# Designing a minibinder for YisN

This site on YisN, an uncharacterized *Bacillus subtilis* protein, mixes hydrophobic strand residues with acidic side chains, next to a helical patch bearing positive charge. A binder must cover the nonpolar surface without leaving charged groups cut off from both water and partners.

Target: MKKKETAWMKRKQLLYTEERKWEYGTILIEDGICLIENGEGDILLADSLQHSPIWIHHKGKWEQAGFQDKLVLACGAENISLSGGERIRYEKSVKRPLMALLDSLDDETFLAFLQHLHSFGLSVFDCVFSYNKGVFSNTSAGQGVSFYHFSNDTAQCAMQHHYNYSSEGTGDRFEWTASNGKRSIMYTAVQRGRK

Starting 94-residue helical binder: RRRLRIIIKLFQWLLRLKLEMEDLPFTKDKAERNARADELKKWFDKLSAKIRDLGKKVLENDTEKEEQRVRETLARLERLEPEFQAAYEEMRRL

Modelled complex:
């Protein structure tokens, strides 16, 4: 049990060994509701970051903070009353379907997955789209393909995850096609997603 | 207007929650499936309430152009809520 928890923490640590990907935002207060508008123009309820560390630009520097109340951040020994316009940042999250896929991989395949993305100049935080008919599948006859698209300012990559939950002896196949024309294929070392 | 933009973005978030709920029966582990369904429902209900609160403010105080877009979004929300609830109940039945 301790070994399993340590291995999970190591995977988490490896994900954050990727260069930290920050999402920057500004606090909006609308009708008593605390919202965050990020740099891509998306709007979040601040509640969605309630259990995640955030950083606020305070006294000329970025300081880690946490919500004490709907409109109050605890920052060190101070409480900051939010009025709107405050600059914040938080870590980008991995898309839920991609995280579920990553959690299902053995350690060797997990590392190879990260290495393939890195070779294209991308990270797991660059996943912008997924079509995941099979990622959450629990069928013994299930096989198919899930699609993932990664994109940042310099690179794009499409990845197809060909899965087979219905047989033994063959692993899943990951096919990568990057915007520079490079293709790559990797396989899992053992069959996964059974039962 | 800022309120309308917020309403639209929160509604787009609701649509993503519905899609995830509909895909959830394919999750292998039953306990994980049920816990996620409850979390999705909690967030769906929270976002729905926020959209309705903001929509009410728009309908009371803003221009007719914004009122039309807000009314359209609230009508879509009224349709979406029972569809989400049905997906949630079907998930729990499994």
């Amino acid at each position: 049990m301790k070994k399993k928890e340590t291995a999970w923490m190591k995977r988490k640590q490896l994900l954050y060994t990727e260069e930290r990907k920050w999402e920057y935002g500004t606090i909006l207060i609308e009708d008593g509701i605390c919202l965050i508008e990020n740099g891509e123009g998306d709007i979040l309820l601040a509640d969605s970051l309630q259990h995640s560390p955030i950083w606020i630009h305070h006294k000329g520097k970025w300081e880690q903070a946490g919500f004490q109340d709907k409109l109050v951040l605890a920052c060190g020994a101070e409480n900051i009353s939010l009025s709107g316009g405050e600059r914040i940042r938080y870590e980008k999250s991995v898309k839920r379907p991609l995280m579920a896929l990553l959690d299902s991989l053995d350690d060797e395949t997990f590392l190879a997955f990260l290495q393939h993305l890195h070779s294209f100049g991308l990270s797991v935080f660059d996943c912008v789209f997924s079509y995941n008919k099979g990622v959450f599948s629990n069928t013994s006859a299930g096989q198919g393909v899930s699609f993932y698209h990664f994109s940042n300012d310099t690179a794009q990559c499409a990845m197809q995850h060909h899965y087979n939950y219905s047989s033994e002896g063959t692993g899943d196949r990951f096919e990568w096609t990057a915007s520079n024309g490079k293709r790559s294929i990797m396989y899992t070392a053992v069959q996964r997603g059974r039962k | 207007r800022r309120r309308l933009r917020i309403i639209i973005k929160l509604f787009q978030w609701l649509l993503r929650l519905k899609l995830e709920m509909e895909d959830l029966p394919f999750t292998k582990d039953k306990a994980e499936r049920n816990a996620r369904a409850d979390e999705l429902k909690k967030w769906f209900d929270k976002l729905s309430a926020k959209i309705r609160d903001l929509g009410k403010k728009v309908l009371e105080n803003d221009t007719e152009k914004e009122e039309q877009r807000v009314r359209e979004t609230l009508a879509r929300l009224e349709r979406l809520e029972p569809e989400f609830q049905a997906a949630y109940e079907e998930m729990r039945r499994l």

All structures here are computed models, and the outcomes are predicted from them rather than measured. YisN residues are marked "target"; all others belong to the binder.

## Design 1

Arg2 forms a salt bridge with target Glu30, Arg3 with target Glu30 and Asp31, and loop residue Lys28 grazes target Arg194. What do R2V, R3Y and K28D do?

Prediction: The design ranks worse than the start, which is kept. No reliable pose emerges, so lost charge pairing is only a possible cause.

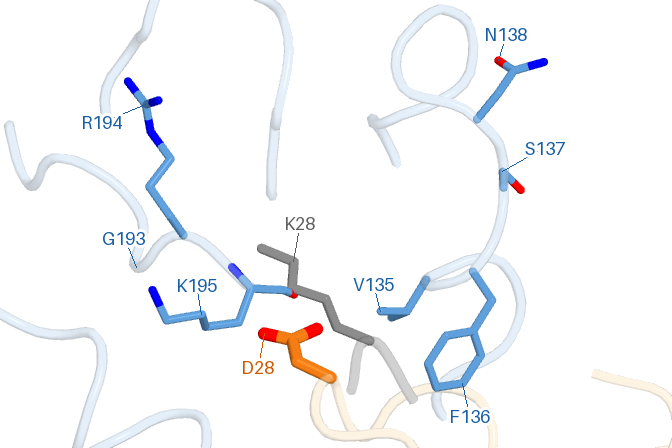
K28D near target Phe136 and Arg194, with the old side chain gray, the new one orange and target residues blue. Only one of the repeated predictions is pictured each time, with dashes for its possible hydrogen bonds; the description keeps to bonds found in a majority of the models.

## Design 2

Thr27 has no steady partner, Lys28 brushes target Arg194, and Trp43 on helix 2 rests against target Leu45, Asp47 and Ser48. How do T27V, K28F and W43N fare?

Prediction: They are predicted to weaken binding and are dropped. The pose is uncertain, though losing the ring at 43 may cost packing.

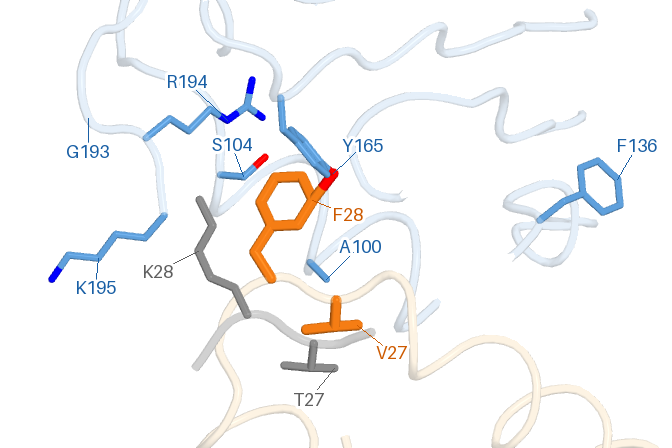
K28F and T27V near target Phe136, Tyr165 and Arg194.

## Design 3

Arg5 on helix 1 pairs with target Glu37, while Arg36 on helix 2 presses against target Arg96. What follows from R5Y and R36L?

Prediction: Predicted affinity increases, making this the best design so far. In a shifted pose, Tyr5 hydrogen-bonds to target Glu37 and covers target Ile43, while Leu36 still touches target Arg96. Added packing and relief of charge repulsion may both contribute.

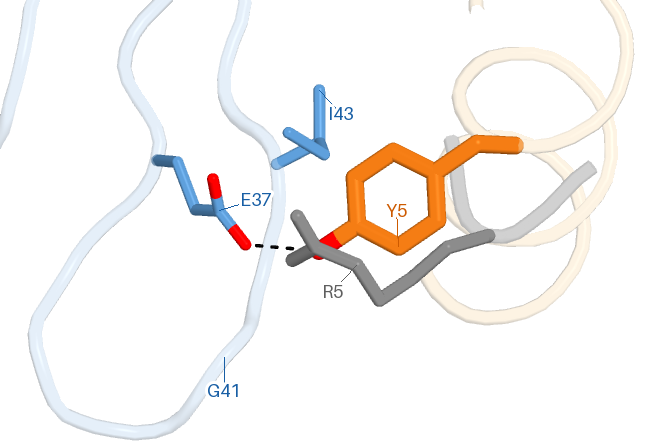
R5Y beside target Glu37, Gly41 and Ile43.

## Design 4

Arg3 bridges target Glu30 and Asp31, and Lys28 now lies against target Tyr165. How do R3G and K28E compare?

Prediction: The calculation disfavors them, so Design 3 stays. Glu28 meets target Arg192 as the pose moves, and Gly3 has no steady contact. Glycine probably costs both polar contacts and helix stability.

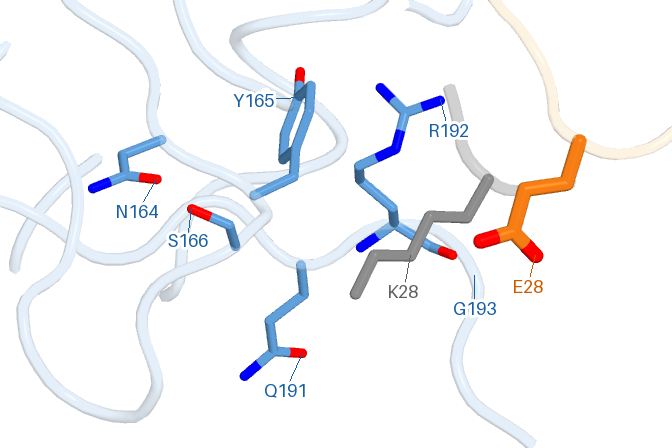
K28E near target Tyr165 and Arg192.

## Design 5

Pro25, late in helix 1, touches target Pro97, Ala100 and Leu101, and Lys57 pairs with target Asp31. What about P25S and K57R?

Prediction: This design probably ranks worse and is set aside. Arg57 keeps the salt bridge, while Ser25 moves to target Val135 and hydrogen-bonds to target Tyr165. That may not repay the lost proline packing and Asp23 hydrogen bonds.

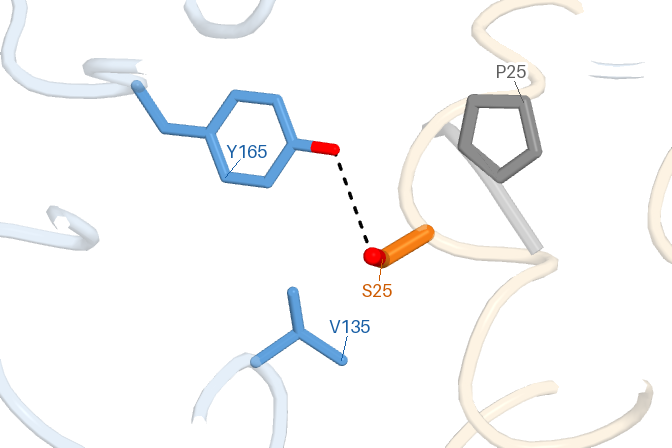
P25S near target Val135 and Tyr165, with the old binder overlaid on the new pose.

## Design 6

Arg3 pairs with target Glu30 and Asp31, Asp23 hydrogen-bonds to target Ser130 and Asn132, and Leu40 touches target Arg96. Where do R3N, D23S and L40Y rank?

Prediction: They rank about level with Design 3, which is retained. Asn3 hydrogen-bonds to target Asp31, Ser23 bonds to the backbone of target Ser130 and Asn132, and Tyr40 meets target Arg96. Keeping similar partners apparently suffices.

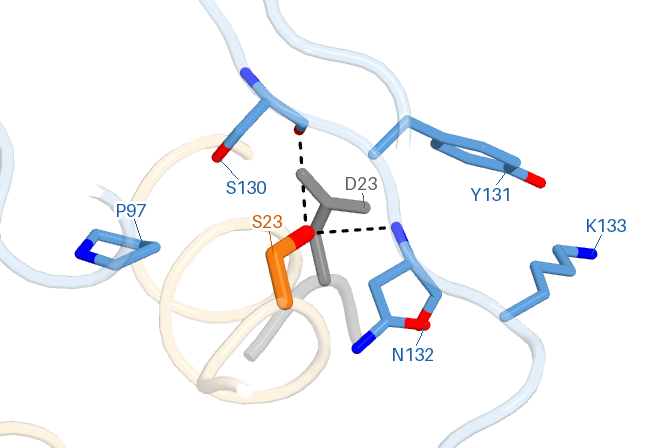
D23S beside target Pro97, Ser130 and Asn132.

## Design 7

Lys9 lies on target Ile43 and hydrogen-bonds to the backbone of target Gly41; Ala87 on helix 3 skims target Phe136. What do K9V and A87Q bring?

Prediction: Predicted affinity decreases sharply, and neither is kept. No dependable pose explains it, but valine is shorter than lysine and less suited to helices.

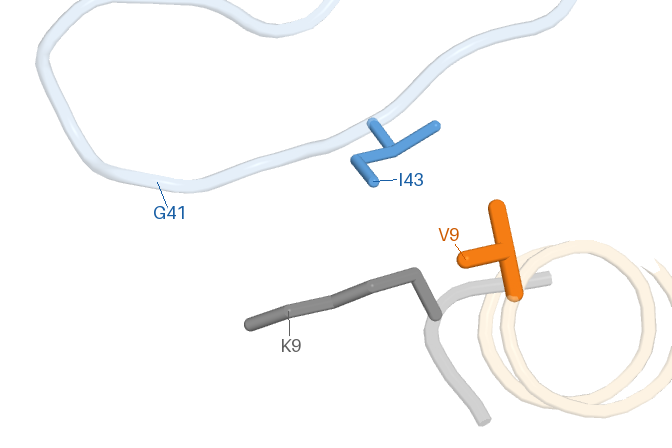
K9V beside target Gly41 and Ile43.

## Design 8

On helix 2, Leu47 touches target Leu45, Lys50 touches target Ile33, and Asp53 has no steady partner. What happens with L47A, K50F and D53R?

Prediction: The design ranks far better and becomes the best design so far. Phe50 spans target Glu30, Ile33 and Leu35, Ala47 retains target Leu45, and Arg53 makes only glancing contact. The pose shifts, bringing Leu10 onto target Ile43 and Leu44. A closer nonpolar fit is plausible, though no substitution can be credited alone.

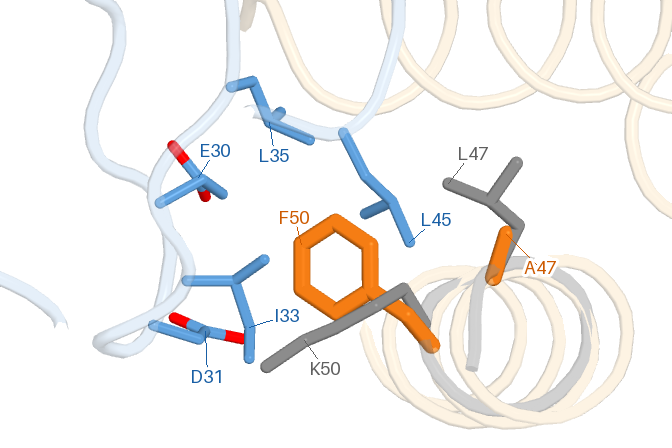
K50F and L47A near target Ile33, Leu35 and Leu45, with the old binder overlaid on the new pose.

## Design 9

Thr27 hydrogen-bonds to target Arg96, while Lys46 lies on target Leu45 and pairs with target Asp47. Do T27V and K46M change the ranking?

Prediction: It hardly moves, and Design 8 stays. Both polar interactions disappear, but Met46 preserves the packing, which may be enough here.

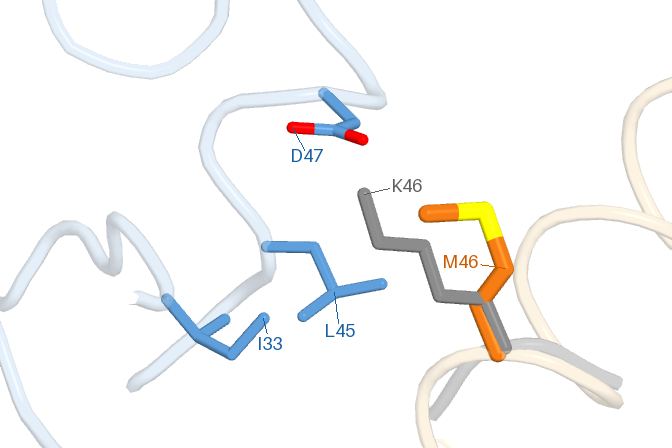
K46M beside target Leu45 and Asp47.

## Design 10

Asp23 touches target Pro97, Glu39 hydrogen-bonds to target His51, and Trp43 covers target Asp47 and Ser48. How do D23E, E39N and W43H perform?

Prediction: Predicted affinity is about unchanged, and none is adopted. Asn39 loses contact, while Glu23 and His43 keep the same partners. A smaller ring seems adequate at this polar edge.

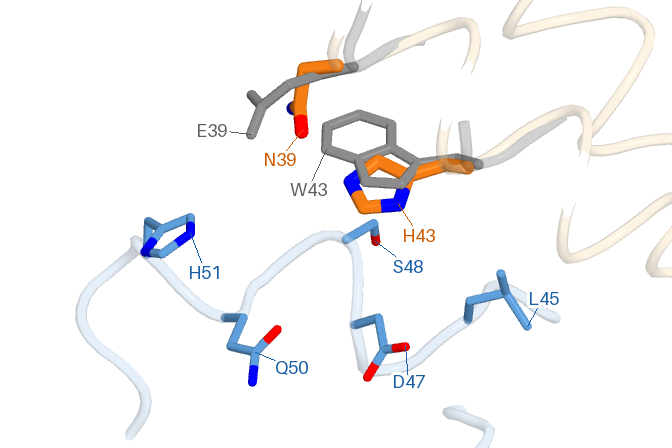
W43H and E39N near target Asp47, Ser48 and His51.

## Design 11

Lys9 touches target Ile43, Trp13 on helix 1 spans target Leu44, Leu45 and Ser48, and Lys57 pairs with target Asp31. What results from K9V, W13M and K57H?

Prediction: The design is predicted to bind far worse and is dropped. In an altered pose, Val9 meets target Asp42 and Ile43, Met13 meets target Ile43 and Leu44, and His57 disengages. Reduced strand coverage and the lost salt bridge may share the blame.

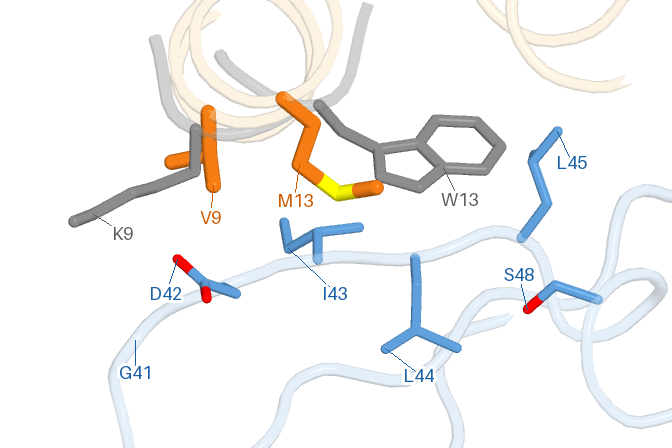
W13M and K9V near target Ile43, Leu44 and Leu45.

## Design 12

Trp13 covers target Leu44, Leu45 and Ser48, Asp23 touches target Pro97, and Pro25 meets target Phe136. Where do W13M, D23S and P25V land?

Prediction: They rank worse than Design 8. Ser23 adds target Asn132 and Val25 adds target Tyr165, but Met13 holds only target Leu44. Those additions apparently cannot replace tryptophan's broad ring.

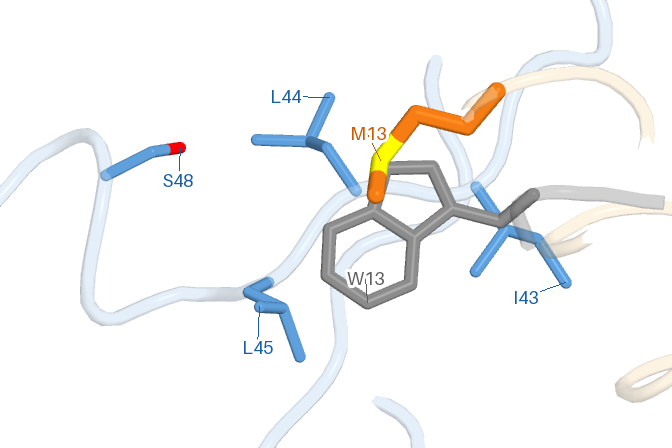
W13M beside target Leu44, Leu45 and Ser48.

## Design 13

Trp13 and Ala47 both touch target Leu45, from different helices. What if W13M is combined with A47F?

Prediction: The pair is strongly disfavored by the calculation, leaving Design 8 in place. Phe47 covers target Leu44 and Leu45, Met13 turns to target Asp42, and Leu10 loses target Leu44. A ring at 47 seems a poor stand-in for one at 13, and may crowd its neighbors.

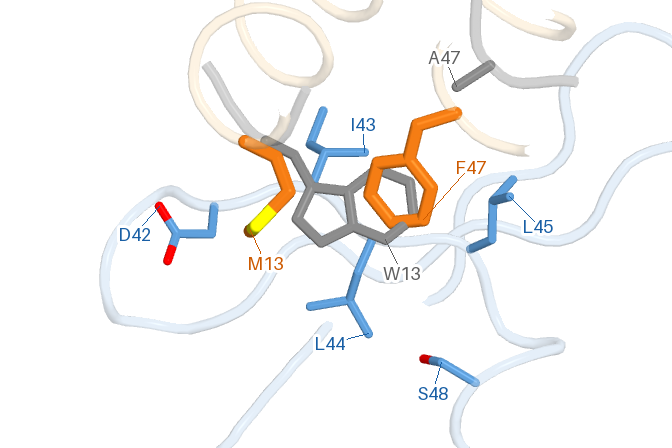
W13M and A47F near target Asp42, Leu44 and Leu45.

## Design 14

Along helix 1, Arg16 pairs with target Asp42, Leu19 has no steady partner, and Pro25 touches target Phe136. What do R16M, L19K and P25R do?

Prediction: They are predicted to strengthen binding, giving the new best design so far. Met16 loses contact, Lys19 hydrogen-bonds to the backbone of target Ser130, and Arg25 stays on target Phe136. The new bond may help, although its effect is not isolated.

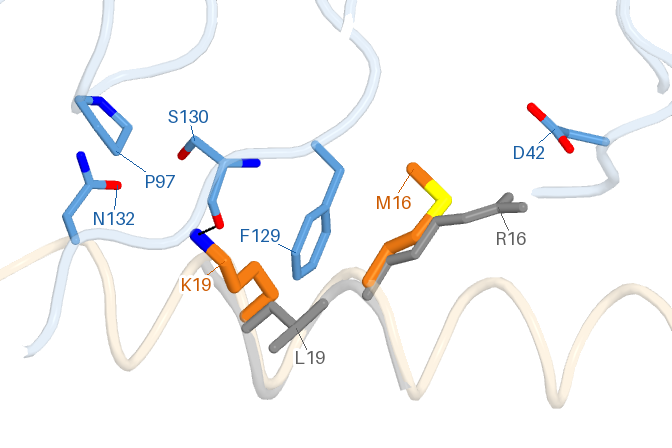
L19K and R16M near target Asp42 and Ser130.

## Design 15

Arg25 touches target Phe136, Trp43 covers target Asp47 and Ser48, and Phe50 spans target Glu30, Ile33 and Leu35. How do R25M, W43Y and F50R fare?

Prediction: Predicted affinity decreases, so Design 14 stays. Tyr43 keeps its partners, while Arg50 touches target Ile33 and Leu45 and pairs with target Asp47. Positions 25 and 26 both release target Phe136, a possible source of the loss.

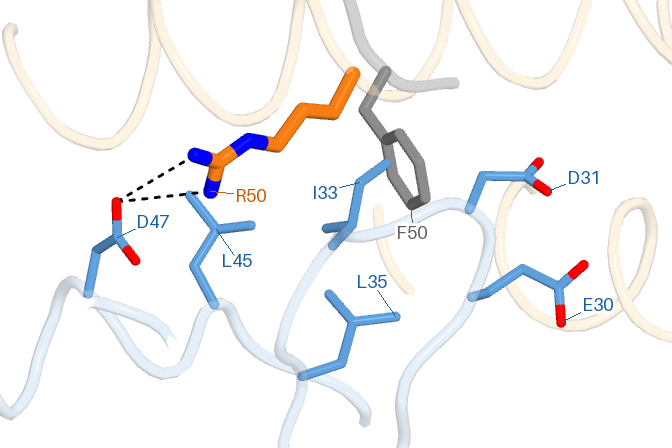
F50R near target Ile33, Leu45 and Asp47.

## Design 16

Lys28 grazes target Lys195, Glu39 skims target Gln50 and His51, and Phe50 covers target Glu30, Ile33 and Leu35. What follows from K28Q, E39Y and F50D?

Prediction: The design ranks about the same and is not adopted. Asp50 retains only target Ile33, but Gln28 meets target Lys195, and Tyr39 touches target His51 and hydrogen-bonds to the backbone of target Ser48. Either these gains compensate, or Phe50 matters less than its contacts suggest.

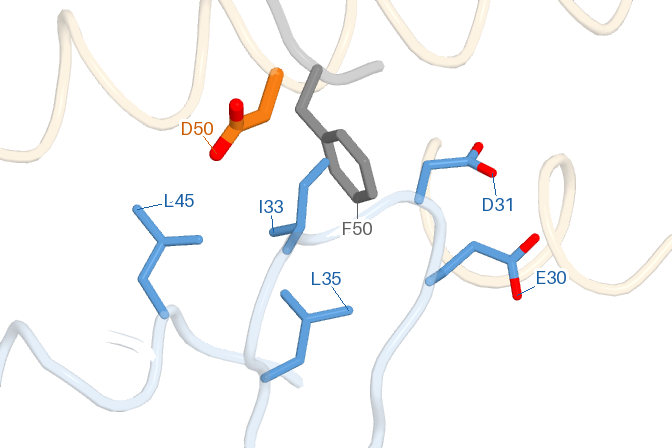
F50D near target Glu30, Ile33 and Leu35.

## Design 17

Arg2 pairs with target Glu30 and bonds to the backbone of target Ile29, while Lys46 pairs with target Asp47. What is the effect of R2M and K46E?

Prediction: Predicted binding is essentially unchanged, and Design 14 remains. Met2 scarcely reaches target Glu30, and Glu46 faces the like charge of target Asp47. The contacts do not explain this tolerance.

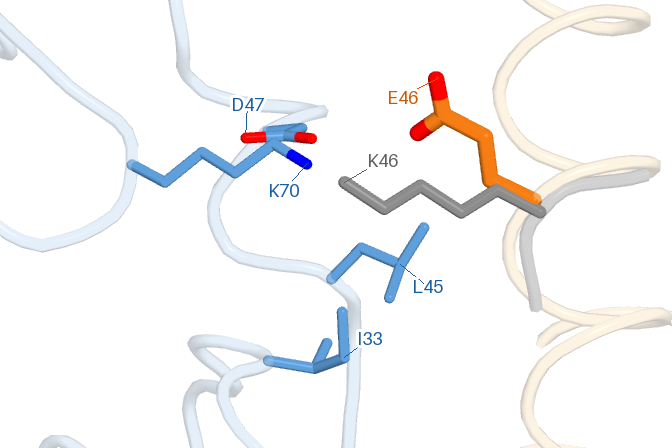
K46E near target Leu45, Asp47 and Lys70.

## Design 18

Trp13 lies across target Leu44, Leu45 and Ser48; Lys28 and Lys42 brush target Lys195 and Gln50, respectively. How do W13V, K28D and K42S rank?

Prediction: They rank far worse and are discarded. Val13 only grazes target Ile43, and Asp28 and Ser42 make no steady contact. Valine is probably too small to cover the strand.

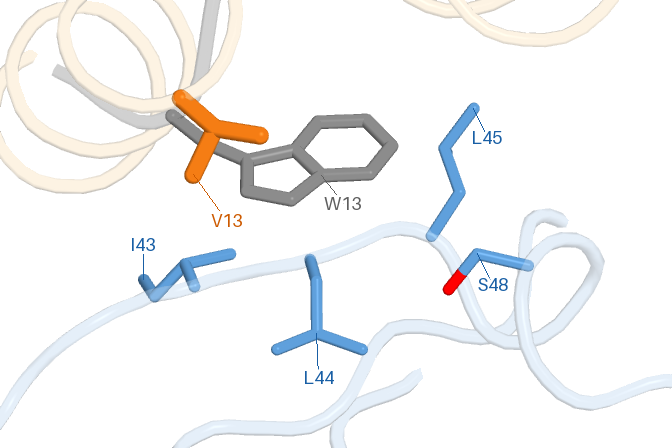
W13V beside target Ile43, Leu44 and Leu45.

## Design 19

Arg3 bridges target Glu30 and Asp31, Lys28 skims target Lys195, and Glu39 brushes target Gln50 and His51. What about R3H, K28E and E39H?

Prediction: The calculation shows no clear preference, so none is carried forward. His3 hydrogen-bonds to target Glu30, His39 rests on target His51, and Glu28 lacks a steady partner. A hydrogen bond at position 3 may serve in place of the salt bridges.

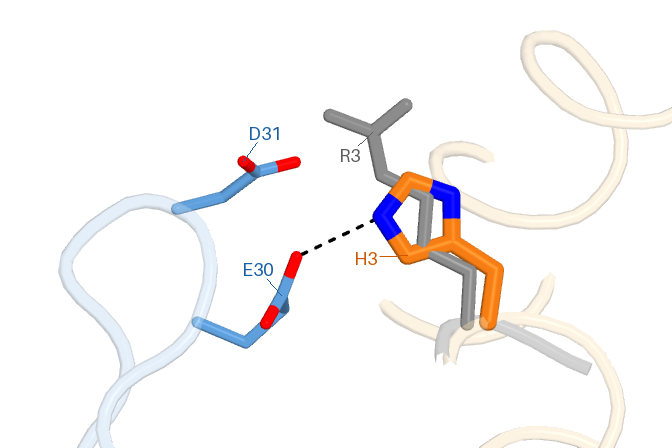
R3H beside target Glu30 and Asp31.

## What YisN wants from a binder

Design 14 is the overall best and ranks far better than the start. It carries R5Y, R16M, L19K, P25R, R36L, L47A, K50F and D53R.

Final sequence: RRRLYIIIKLFQWLLMLKKEMEDLRFTKDKAERNALADELKKWFDKASAFIRRLGKKVLENDTEKEEQRVRETLARLERLEPEFQAAYEEMRRL

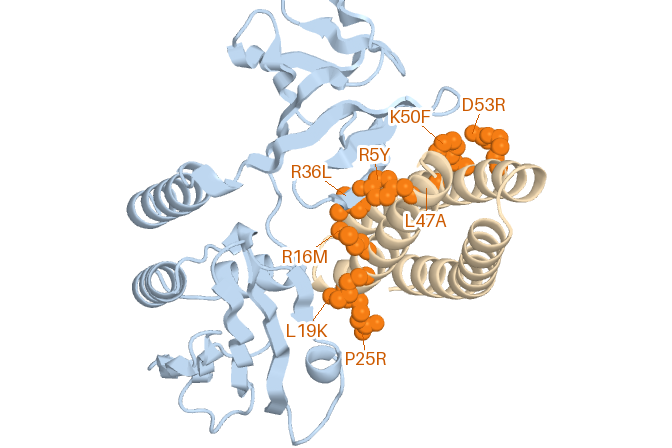
The final complex, with the target pale blue, the binder pale orange and side chains that differ from the start as orange spheres.

The predictions favor broad nonpolar coverage of the target's strands, centered on Trp13 over target Leu44 and Leu45, with Tyr5, Lys9 and Leu10 around target Ile43. Small Ala47 and aromatic Phe50 are favored as part of a group, although aspartate at 50 is tolerated alongside other substitutions. Toward the helical patch, the favored design has Arg25 and Phe26 on target Phe136, a hydrogen-bond donor at 19, and neutral leucine at 36 in place of an arginine that faced target Arg96.

The salt bridges at 2, 3 and 46 appear replaceable, though position 3 seems to need a polar contact. The calculations argue most against replacing Trp13 with methionine or valine, or Lys9 with valine: every design that does so ranks worse, although each also carries other substitutions.